# Substitutions in a minibinder against a bacterial lactoylglutathione lyase family enzyme

The target is a bacterial enzyme of the catechol 2,3-dioxygenase-like lactoylglutathione lyase family.

Target sequence: MIDHVSLIVRDVAACKAFYDAAFAPLGIEILHHVSAEESGTVAYMGYGPRADGRSHQAGKPSFWIAGAETLDDAISSAPMHVAFVADTRAQVDAFHAAALAAGGVDNGAPGVRPHYHPNYYGAFVLDPDGRNIEAVCHAPA

Starting binder, 75 residues: SLVLKVYDPKGKKVVEIPLEDMPRDGNEYDYVFTVDGKEYEVVVLVNDPDDPNDYAIAFEAPEPGDVLFANMSKS

Predicted complex (target, then binder):
């Protein structure tokens, strides 16, 4: 069973700014942050649903980013595609707008993708390293 | 050719394996390994075999807080 997903990023400060903004409409926030100074090498941070006591997943970091600057072979990686589930279509719209405002590159405006299924409503933005980040809502309109 | 690299939070590279050498089951490549007596599994899930950029890397870790970081690079 999947515990976490991680990305190694070229510019941890730029990616933190991007993900802080893009995740806010989805109720996903930074839950753990270790600076390079604190760790002695790697800056890293974990994101997850805000700790509000409403579910067992609240407060659990399951999406992590780590800075490449102090990692051996910090070479460009192939892009990845990671999707995050939203409760509403409005959250998908807000994710896309916030991610673009934070410097992301548009990779697919919010809309229905019926070739997946009739209610699939998704939006796609490239992060600072060109990774494809998606928000998707499966609920009926 | 793609090479999976895995690092611990101290910045130590603990895995380096060509994707083609990883065990494969359909759209999944997975590799079980041990770091400091703890067993992990890393999974590369290929979402679209016709798009080399449409994949994700995920971990099964033995305990919460046992976080590792992964990258895929071309060699």
């Amino acid at each position: 069973m999947i515990d976490h997903v991680s990305l190694i990023v070229r510019d941890v400060a730029a990616c933190k700014a991007f993900y802080d903004a893009a995740f806010a409409p989805l109720g996903i926030e930074i839950l753990h942050h270790v600076s390079a100074e604190e760790s002695g090498t790697v800056a890293y941070m974990g994101y997850g649903p805000r700790a509000d006591g409403r579910s067992h997943q609240a407060g659990k970091p399951s999406f992590w980013i780590a800075g490449a600057e102090t990692l051996d072979d910090a070479i460009s990686s192939a892009p990845m595609h990671v999707a995050f589930v939203a409760d509403t279509r409005a959250q998908v719209d807000a994710f896309h707008a916030a991610a673009l405002a934070a410097g992301g590159v548009d990779n697919g405006a919010p809309g229905v993708r019926p070739h997946y299924h009739p209610n699939y409503y998704g939006a796609f933005v490239l992060d600072p390293d060109g990774r494809n980040i998606e928000a998707v809502c499966h609920a009926p309109a | 050719s793609l090479v999976l690299k895995v690092y611990d939070p101290k910045g130590k590279k603990v895995v380096e394996i060509p994707l083609e050498d990883m065990p494969r089951d359909g759209n999944e490549y997975d590799y079980v390994f041990t770091v400091d007596g703890k067993e992990y599994e890393v999974v590369v899930l290929v979402n679209d075999p016709d798009d080399p950029n449409d994949y994700a890397i995920a971990f099964e870790a033995p305990e919460p807080g046992d976080v590792l970081f992964a990258n895929m690079s071309k060699s």

The site comprises the target's N-terminal segment (Met1 to Ile8), a patch around Thr41 and Tyr44, and a mostly loop stretch from Ala66 to Val82. All structures and binding effects described here are computed, not measured. Each variant is built on and compared with the incumbent, the best design so far. Substitutions always refer to the binder.

## Variant 1: p.Ala58Gly

For this binder, p.Ala58Gly is predicted to be binding-neutral. Ala58, in strand 5, packs against target Ile2, whereas glycine only grazes Ile2, His4 and Val5. Binder Val43 now packs against Ile2, which may compensate for the missing methyl group. The starting design remains the incumbent.

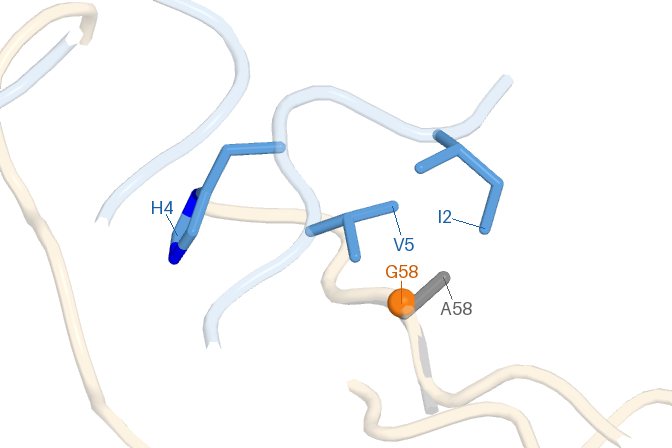
The p.Ala58Gly site with target Ile2, His4 and Val5, showing the old side chain in gray, the new in orange and target residues in blue. Throughout, dashed lines are the polar contacts of just the one model drawn; only those that persist from model to model count as bonds in the text.

## Variant 2: p.Ala58Gly and p.Asn71Gln

This pair is a predicted winner for binding the target, and both substitutions are carried forward. Asn71, in strand 6, packs against target Ile8 and hydrogen-bonds to Arg131. The longer glutamine trades that bond for bonds to the backbone of target Ala74 and Ser76, and packs against Ile8, Ile75 and Ser76. Binder Asn47 and Asn53 also gain hydrogen bonds to the backbone of target His81 and Met80, respectively. Since Gly58 alone is neutral, the glutamine's reach probably explains the gain.

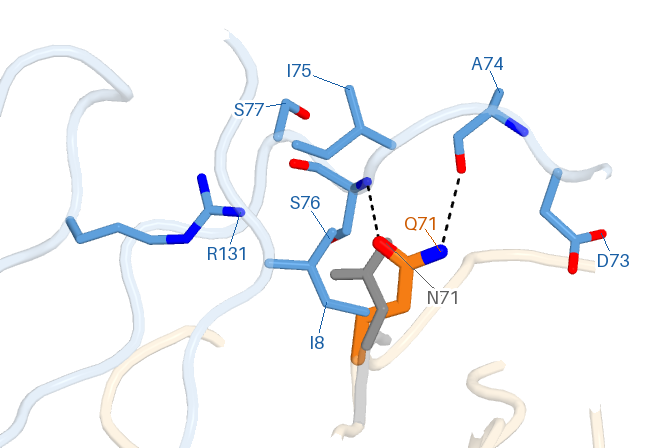
The p.Asn71Gln substitution with target Ile8, Ala74, Ile75, Ser76 and Arg131.

## Variant 3: p.Lys10Asn and p.Ile57Leu

With these substitutions, the modelled complex seems far more loosely bound. Loop residue 10 keeps its backbone hydrogen bond to target Thr41, and strand residue 57 still packs against target Met80. However, binder Asn47, Asn53 and Asp54 lose their hydrogen bonds to target Met80 and His81. Leucine's different branching may disturb that region, but neither substitution is isolated.

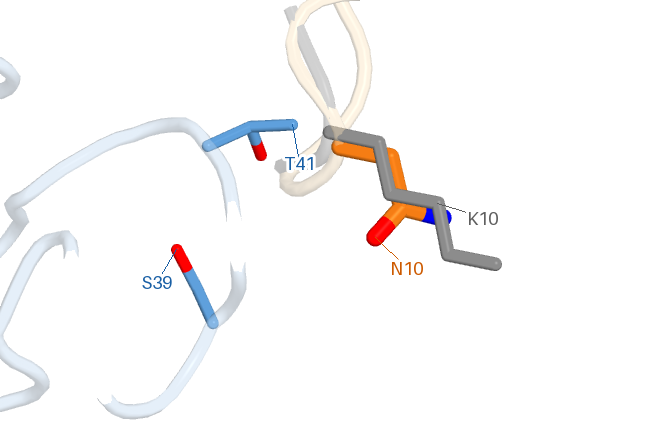
The p.Lys10Asn substitution with target Ser39 and Thr41.

## Variant 4: p.Ala56Glu

With p.Ala56Glu, binding is expected to decrease relative to the incumbent. Both side chains at this strand 5 position make only marginal contact with target Met80, His81 and Val82. Binder Asn47 loses its bond to the His81 backbone, and binder Ala61 no longer packs against target Asp3. A larger, charged group with no partner may fit poorly beside these largely nonpolar residues.

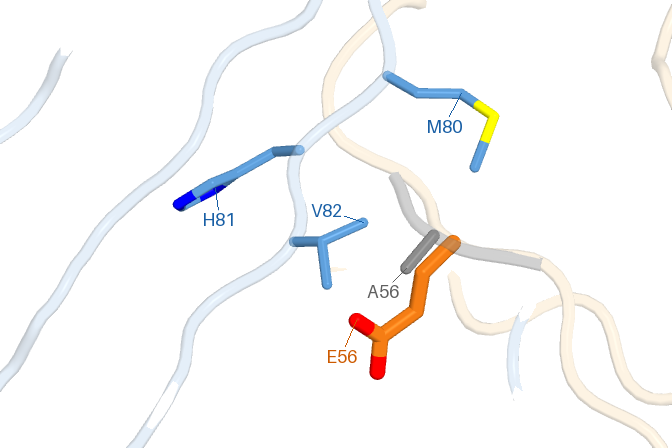
The p.Ala56Glu substitution with target Met80, His81 and Val82.

## Variant 5: p.Val67Ile

If the binder undergoes p.Val67Ile, the complex is predicted to form about as readily. Val67, in a loop, packs against target His4 and Trp64. Isoleucine keeps this packing and also reaches Tyr44, but the extra carbon brings no evident benefit. The incumbent is unchanged.

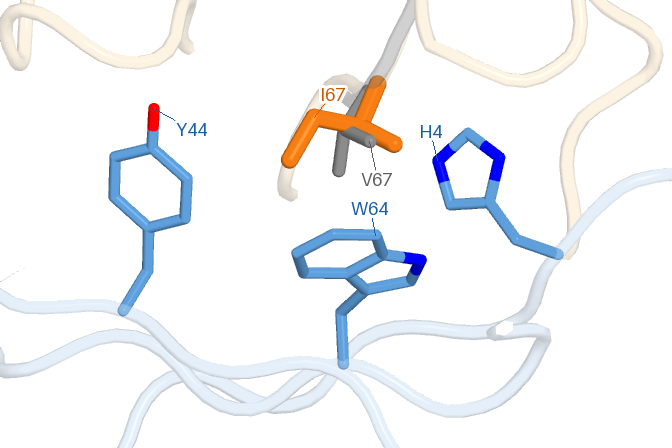
The p.Val67Ile substitution with target His4, Tyr44 and Trp64.

## Variant 6: p.Lys5Phe and p.Lys10Glu

For this binder, the pair is predicted to hinder binding severely. Lys5, in strand 1, forms a salt bridge with target Asp73, whereas phenylalanine finds no stable partner. Binder Tyr7 also loses its hold on Asp73, and binder Asn47 its bond to target His81. Glu10 keeps the backbone bond to target Thr41. Losing the Asp73 contacts is a plausible cause, although the charge reversal at position 10 may contribute.

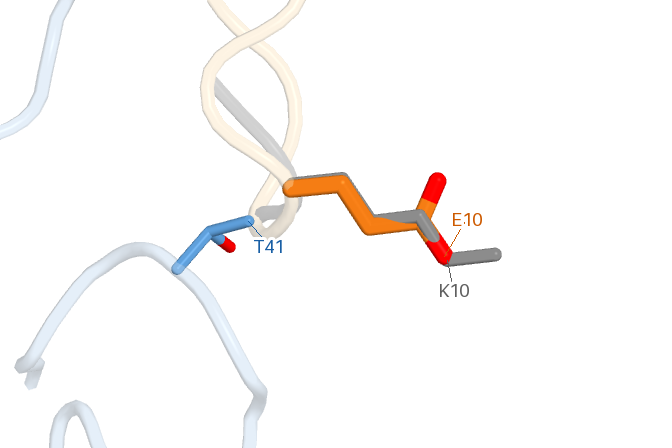
The p.Lys10Glu substitution with target Thr41.

## Variant 7: p.Phe59His and p.Met72Pro

This combination is a heavy loser for predicted binding, and no reliable bound arrangement emerges. In the incumbent, Phe59 pairs its backbone with target Asp3 and His4 and packs against His4, while the Met72 backbone bonds to target Ser76. Histidine is more polar than phenylalanine, and proline lacks an amide hydrogen and tends to break strands. Either could be responsible.

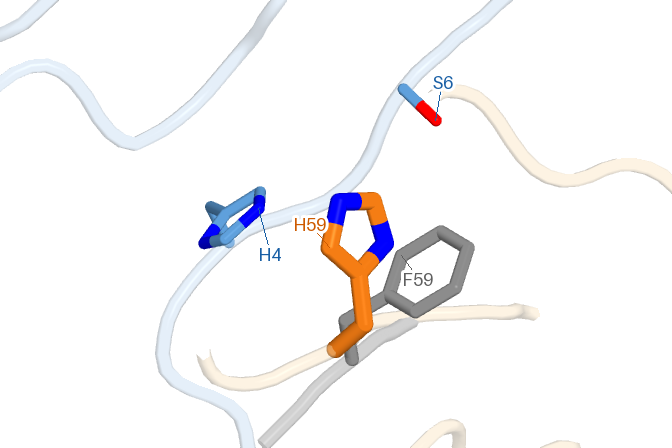
The p.Phe59His substitution with target His4 and Ser6.

## Variant 8: p.Tyr7Arg and p.Leu68Trp

With these substitutions, the complex seems much more loosely bound, and the model cannot place the binder with confidence. Tyr7, in strand 1, packs against target Ile8, Leu71 and Asp73 and hydrogen-bonds to Asp73. Loop residue Leu68 bonds through its backbone to target His4 and Ser6. Arginine may suit Ile8 and Leu71 less well than an aromatic ring, or tryptophan may crowd the loop.

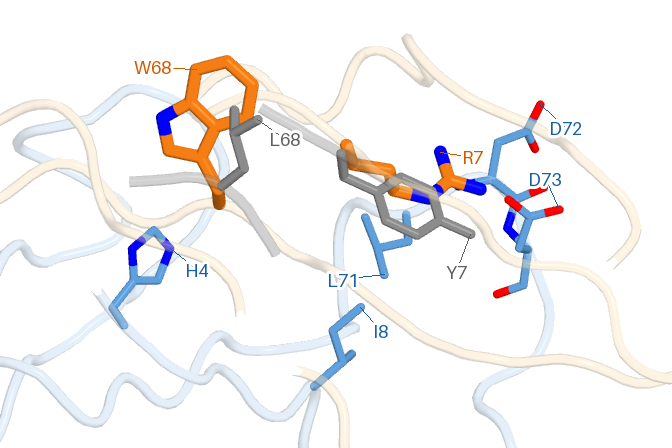
The p.Tyr7Arg and p.Leu68Trp substitutions laid onto the incumbent's pose, with target His4, Ile8, Leu71, Asp72 and Asp73.

## Variant 9: p.Ala70Tyr

Once p.Ala70Tyr is introduced, binding is expected to fall sharply relative to the incumbent. Ala70, in strand 6, makes a backbone hydrogen bond to target Ser6, but the tyrosine variant has no dependable docked structure. The likely explanation is that a large ring cannot fit where the binder's backbone runs so close to the target.

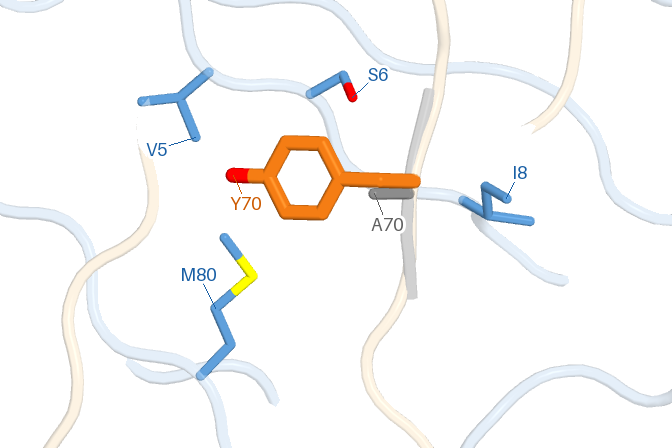
The p.Ala70Tyr substitution with target Val5, Ser6, Ile8 and Met80.

## Variant 10: p.Glu60Arg

If the binder undergoes p.Glu60Arg, the complex is predicted to form more readily, and this variant becomes the incumbent. Glu60, in the loop after strand 5, packs against target Met1 and hydrogen-bonds to its backbone. Arginine makes both kinds of contact and adds packing against Ile2, probably through its longer side chain. Positive charge may also suit nearby target Asp3, although no salt bridge appears.

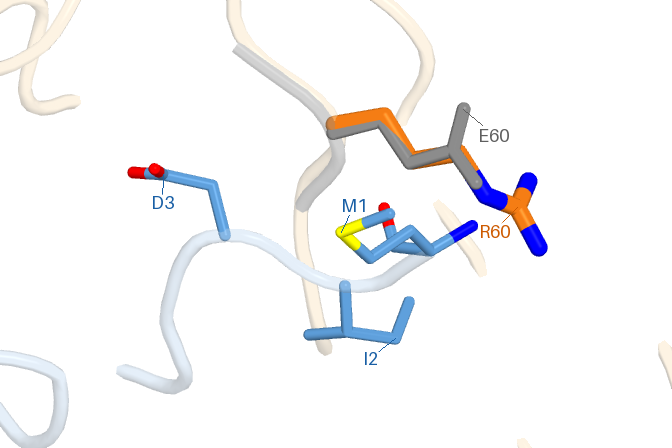
The p.Glu60Arg substitution with target Met1, Ile2 and Asp3.

## Variant 11: p.Ala56Glu

For the Arg60 binder, p.Ala56Glu is predicted to hinder binding greatly. Like alanine, glutamate only brushes target Met80, His81 and Val82, and now Ala83 too. Binder Asn47 again loses its bond to the His81 backbone, suggesting an indirect cost, though the contacts do not explain the larger penalty.

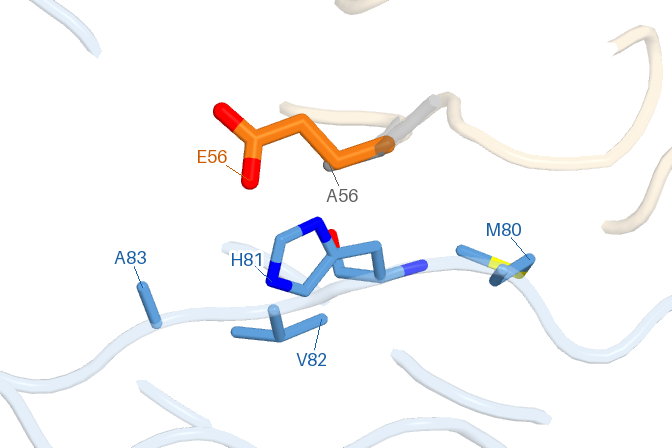
The p.Ala56Glu substitution with target Met80, His81, Val82 and Ala83.

## Variant 12: p.Ala56Glu and p.Ala61Thr

These substitutions together are a predicted loser for binding the target. Glu56 remains in marginal contact, and the bond from binder Asn47 to target His81 is again absent. Loop residue Ala61 packs against target Asp3, whereas threonine only grazes Asp3 and His4. Binder Phe69 gains packing against target Trp64, but it is unclear why the loss is milder than with Glu56 alone.

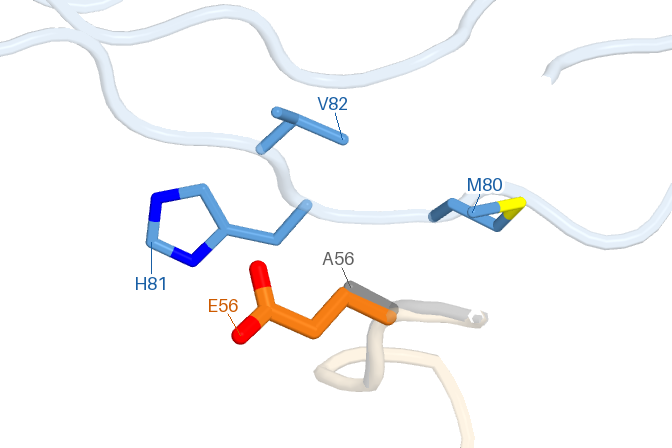
The p.Ala56Glu substitution with target Met80, His81 and Val82.

## Variant 13: p.Gly58Arg and p.Phe69Trp

With this pair, the predicted complex seems far more loosely bound, and the binder's placement becomes uncertain. Gly58 lies near target Ile2, His4 and Val5, while Phe69, in strand 6, packs against target Ser6, Ile8, Tyr44 and Ala66. Both replacements add bulk, so crowding at either position is plausible.

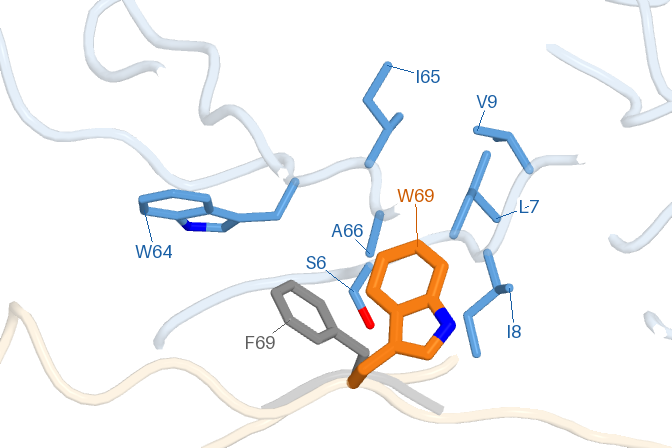
The p.Phe69Trp substitution laid onto the incumbent's pose, with target Ser6, Ile8, Trp64 and Ala66.

## Variant 14: p.Ala56Glu and p.Val67Ile

In this variant, binding is expected to drop steeply relative to the incumbent. Ile67 packs against target His4 and Trp64, as valine does. Glu56 gains no firm contact, and binder Asn47 once more loses its bond to target His81. Glutamate alone incurs a similarly large penalty on this incumbent, making it the probable cause.

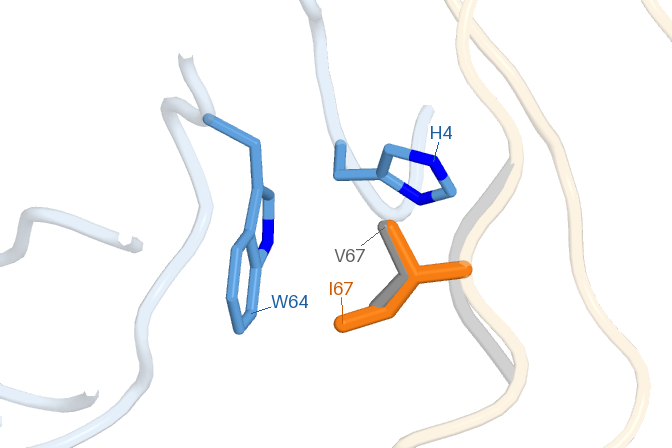
The p.Val67Ile substitution with target His4 and Trp64.

## Variant 15: p.Val67Ile and p.Phe69Leu

If the binder takes both substitutions, the complex is predicted to form more readily, and both are carried forward. Residue 69 keeps its packing against target Ile8 and Ala66 but exchanges Ser6 and Tyr44 for Val42 and Leu71. Residue 67 shifts from target His4 and Trp64 to Tyr44. Binder Pro9 moves from Tyr44 to Thr41, and the backbones of Pro9 and Gly11 bond to target Thr70 as binder Lys10 releases Thr41.

Ile67 alone is neutral on an earlier incumbent, so the smaller leucine probably allows this repacking, though the two may cooperate.

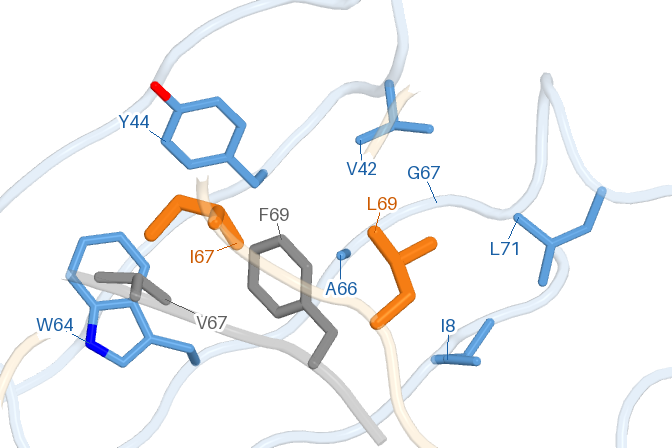
The p.Phe69Leu and p.Val67Ile substitutions with target Ile8, Val42, Tyr44, Trp64, Ala66 and Leu71.

## Variant 16: p.Pro9Val and p.Glu63His

For this binder, the pair is predicted to hinder binding. Pro9 packs against target Thr41 and bonds through its backbone to Thr70, whereas valine makes only a backbone bond to Thr41. Binder Lys10 takes over proline's contacts, and Gly11 loses its bond to Thr70. In another loop, Glu63 hydrogen-bonds to target His4, but histidine makes no lasting contact. Either the loss of proline's rigidity or the missing bond could account for the decline.

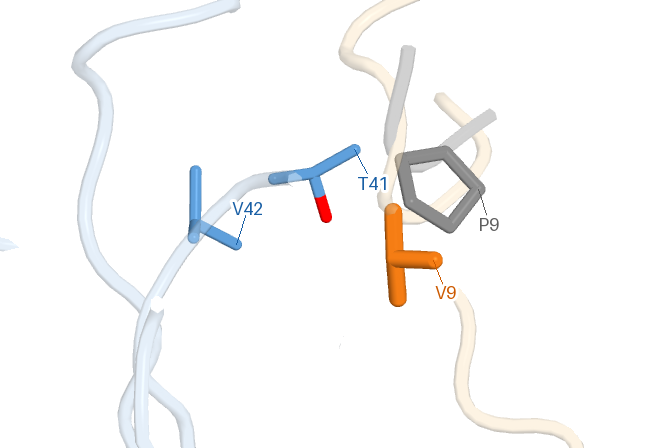
The p.Pro9Val substitution with target Thr41 and Val42.

## Variant 17: p.Asn47His and p.Asn53Tyr

This pair of loop substitutions is a heavy loser for predicted binding. His47 retains asparagine's bond to the target His81 backbone and adds packing there. Tyr53 extends packing from target Pro79 to Ala78 but loses the backbone bond to Met80. Binder Ile57 also loses its backbone bond to target Ser6, and binder Leu69 its packing against target Val42. The two rings may displace the binder, but their effects cannot be separated.

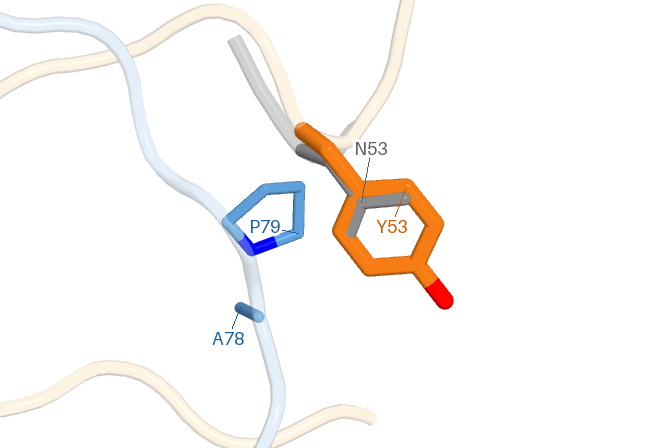
The p.Asn53Tyr substitution with target Ala78 and Pro79.

## Variant 18: p.Pro9Tyr and p.Gly58Leu

With these substitutions, the modelled complex seems much more loosely bound. Tyr9 only skims target Thr41 and Val42, and proline's contacts again pass to binder Lys10. Unlike glycine, Leu58 packs against target Ile2, but binder Val43 and Leu45 lose their packing there. Leucine may displace these neighbours, and the rearranged loop may add to the cost.

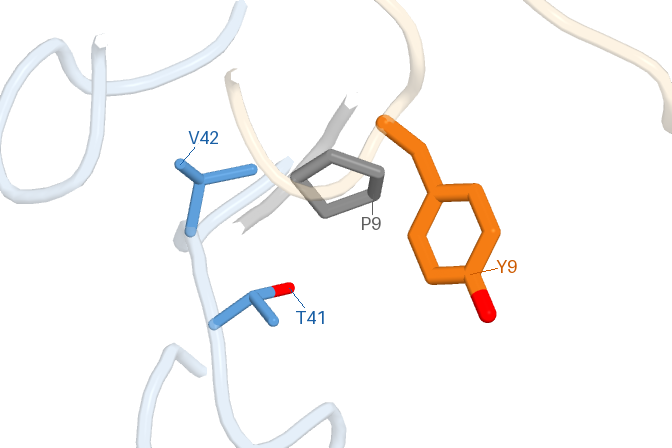
The p.Pro9Tyr substitution with target Thr41 and Val42.

## The best design and what the target favors

The best design is variant 15, carrying p.Ala58Gly, p.Glu60Arg, p.Val67Ile, p.Phe69Leu and p.Asn71Gln. It is predicted to bind far better than the starting design, with a confidently modelled interface.

Final sequence: SLVLKVYDPKGKKVVEIPLEDMPRDGNEYDYVFTVDGKEYEVVVLVNDPDDPNDYAIGFRAPEPGDILLAQMSKS

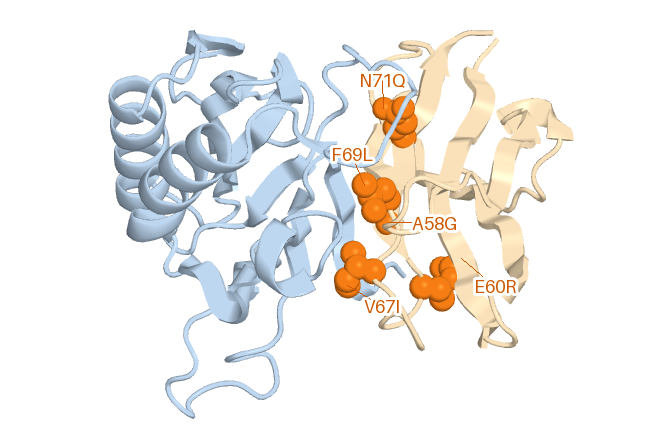
The whole final complex, with the target in pale blue, the binder in pale orange and side chains that differ from the start as orange spheres.

The predictions favor an interface built on backbone pairing, from binder Ile57 and Phe59 to target Asp3, His4 and Ser6, and from binder Asn53 and Tyr55 to target Met80 and His81. Around it, they favor a long, basic side chain at binder position 60, beside target Met1, and an amide at 71 long enough to reach the backbone of target Ala74 and Ser76. Moderately sized aliphatic side chains suit binder positions 67 and 69, against target Tyr44, Ile8, Val42, Ala66 and Leu71.

The best design also retains binder Lys5 and Tyr7 at target Asp73, Pro9 at Thr41 and Thr70, Glu63 at His4, and Asn47 at His81, although none of these is tested alone.

The predictions argue most directly against glutamate at binder position 56 and tyrosine at 70, where alanine fares better. With less certainty, because the substitutions come in pairs, they also disfavor bulky side chains at 58, tryptophan at 68 or 69, proline at 72, and aromatic rings at 47 and 53.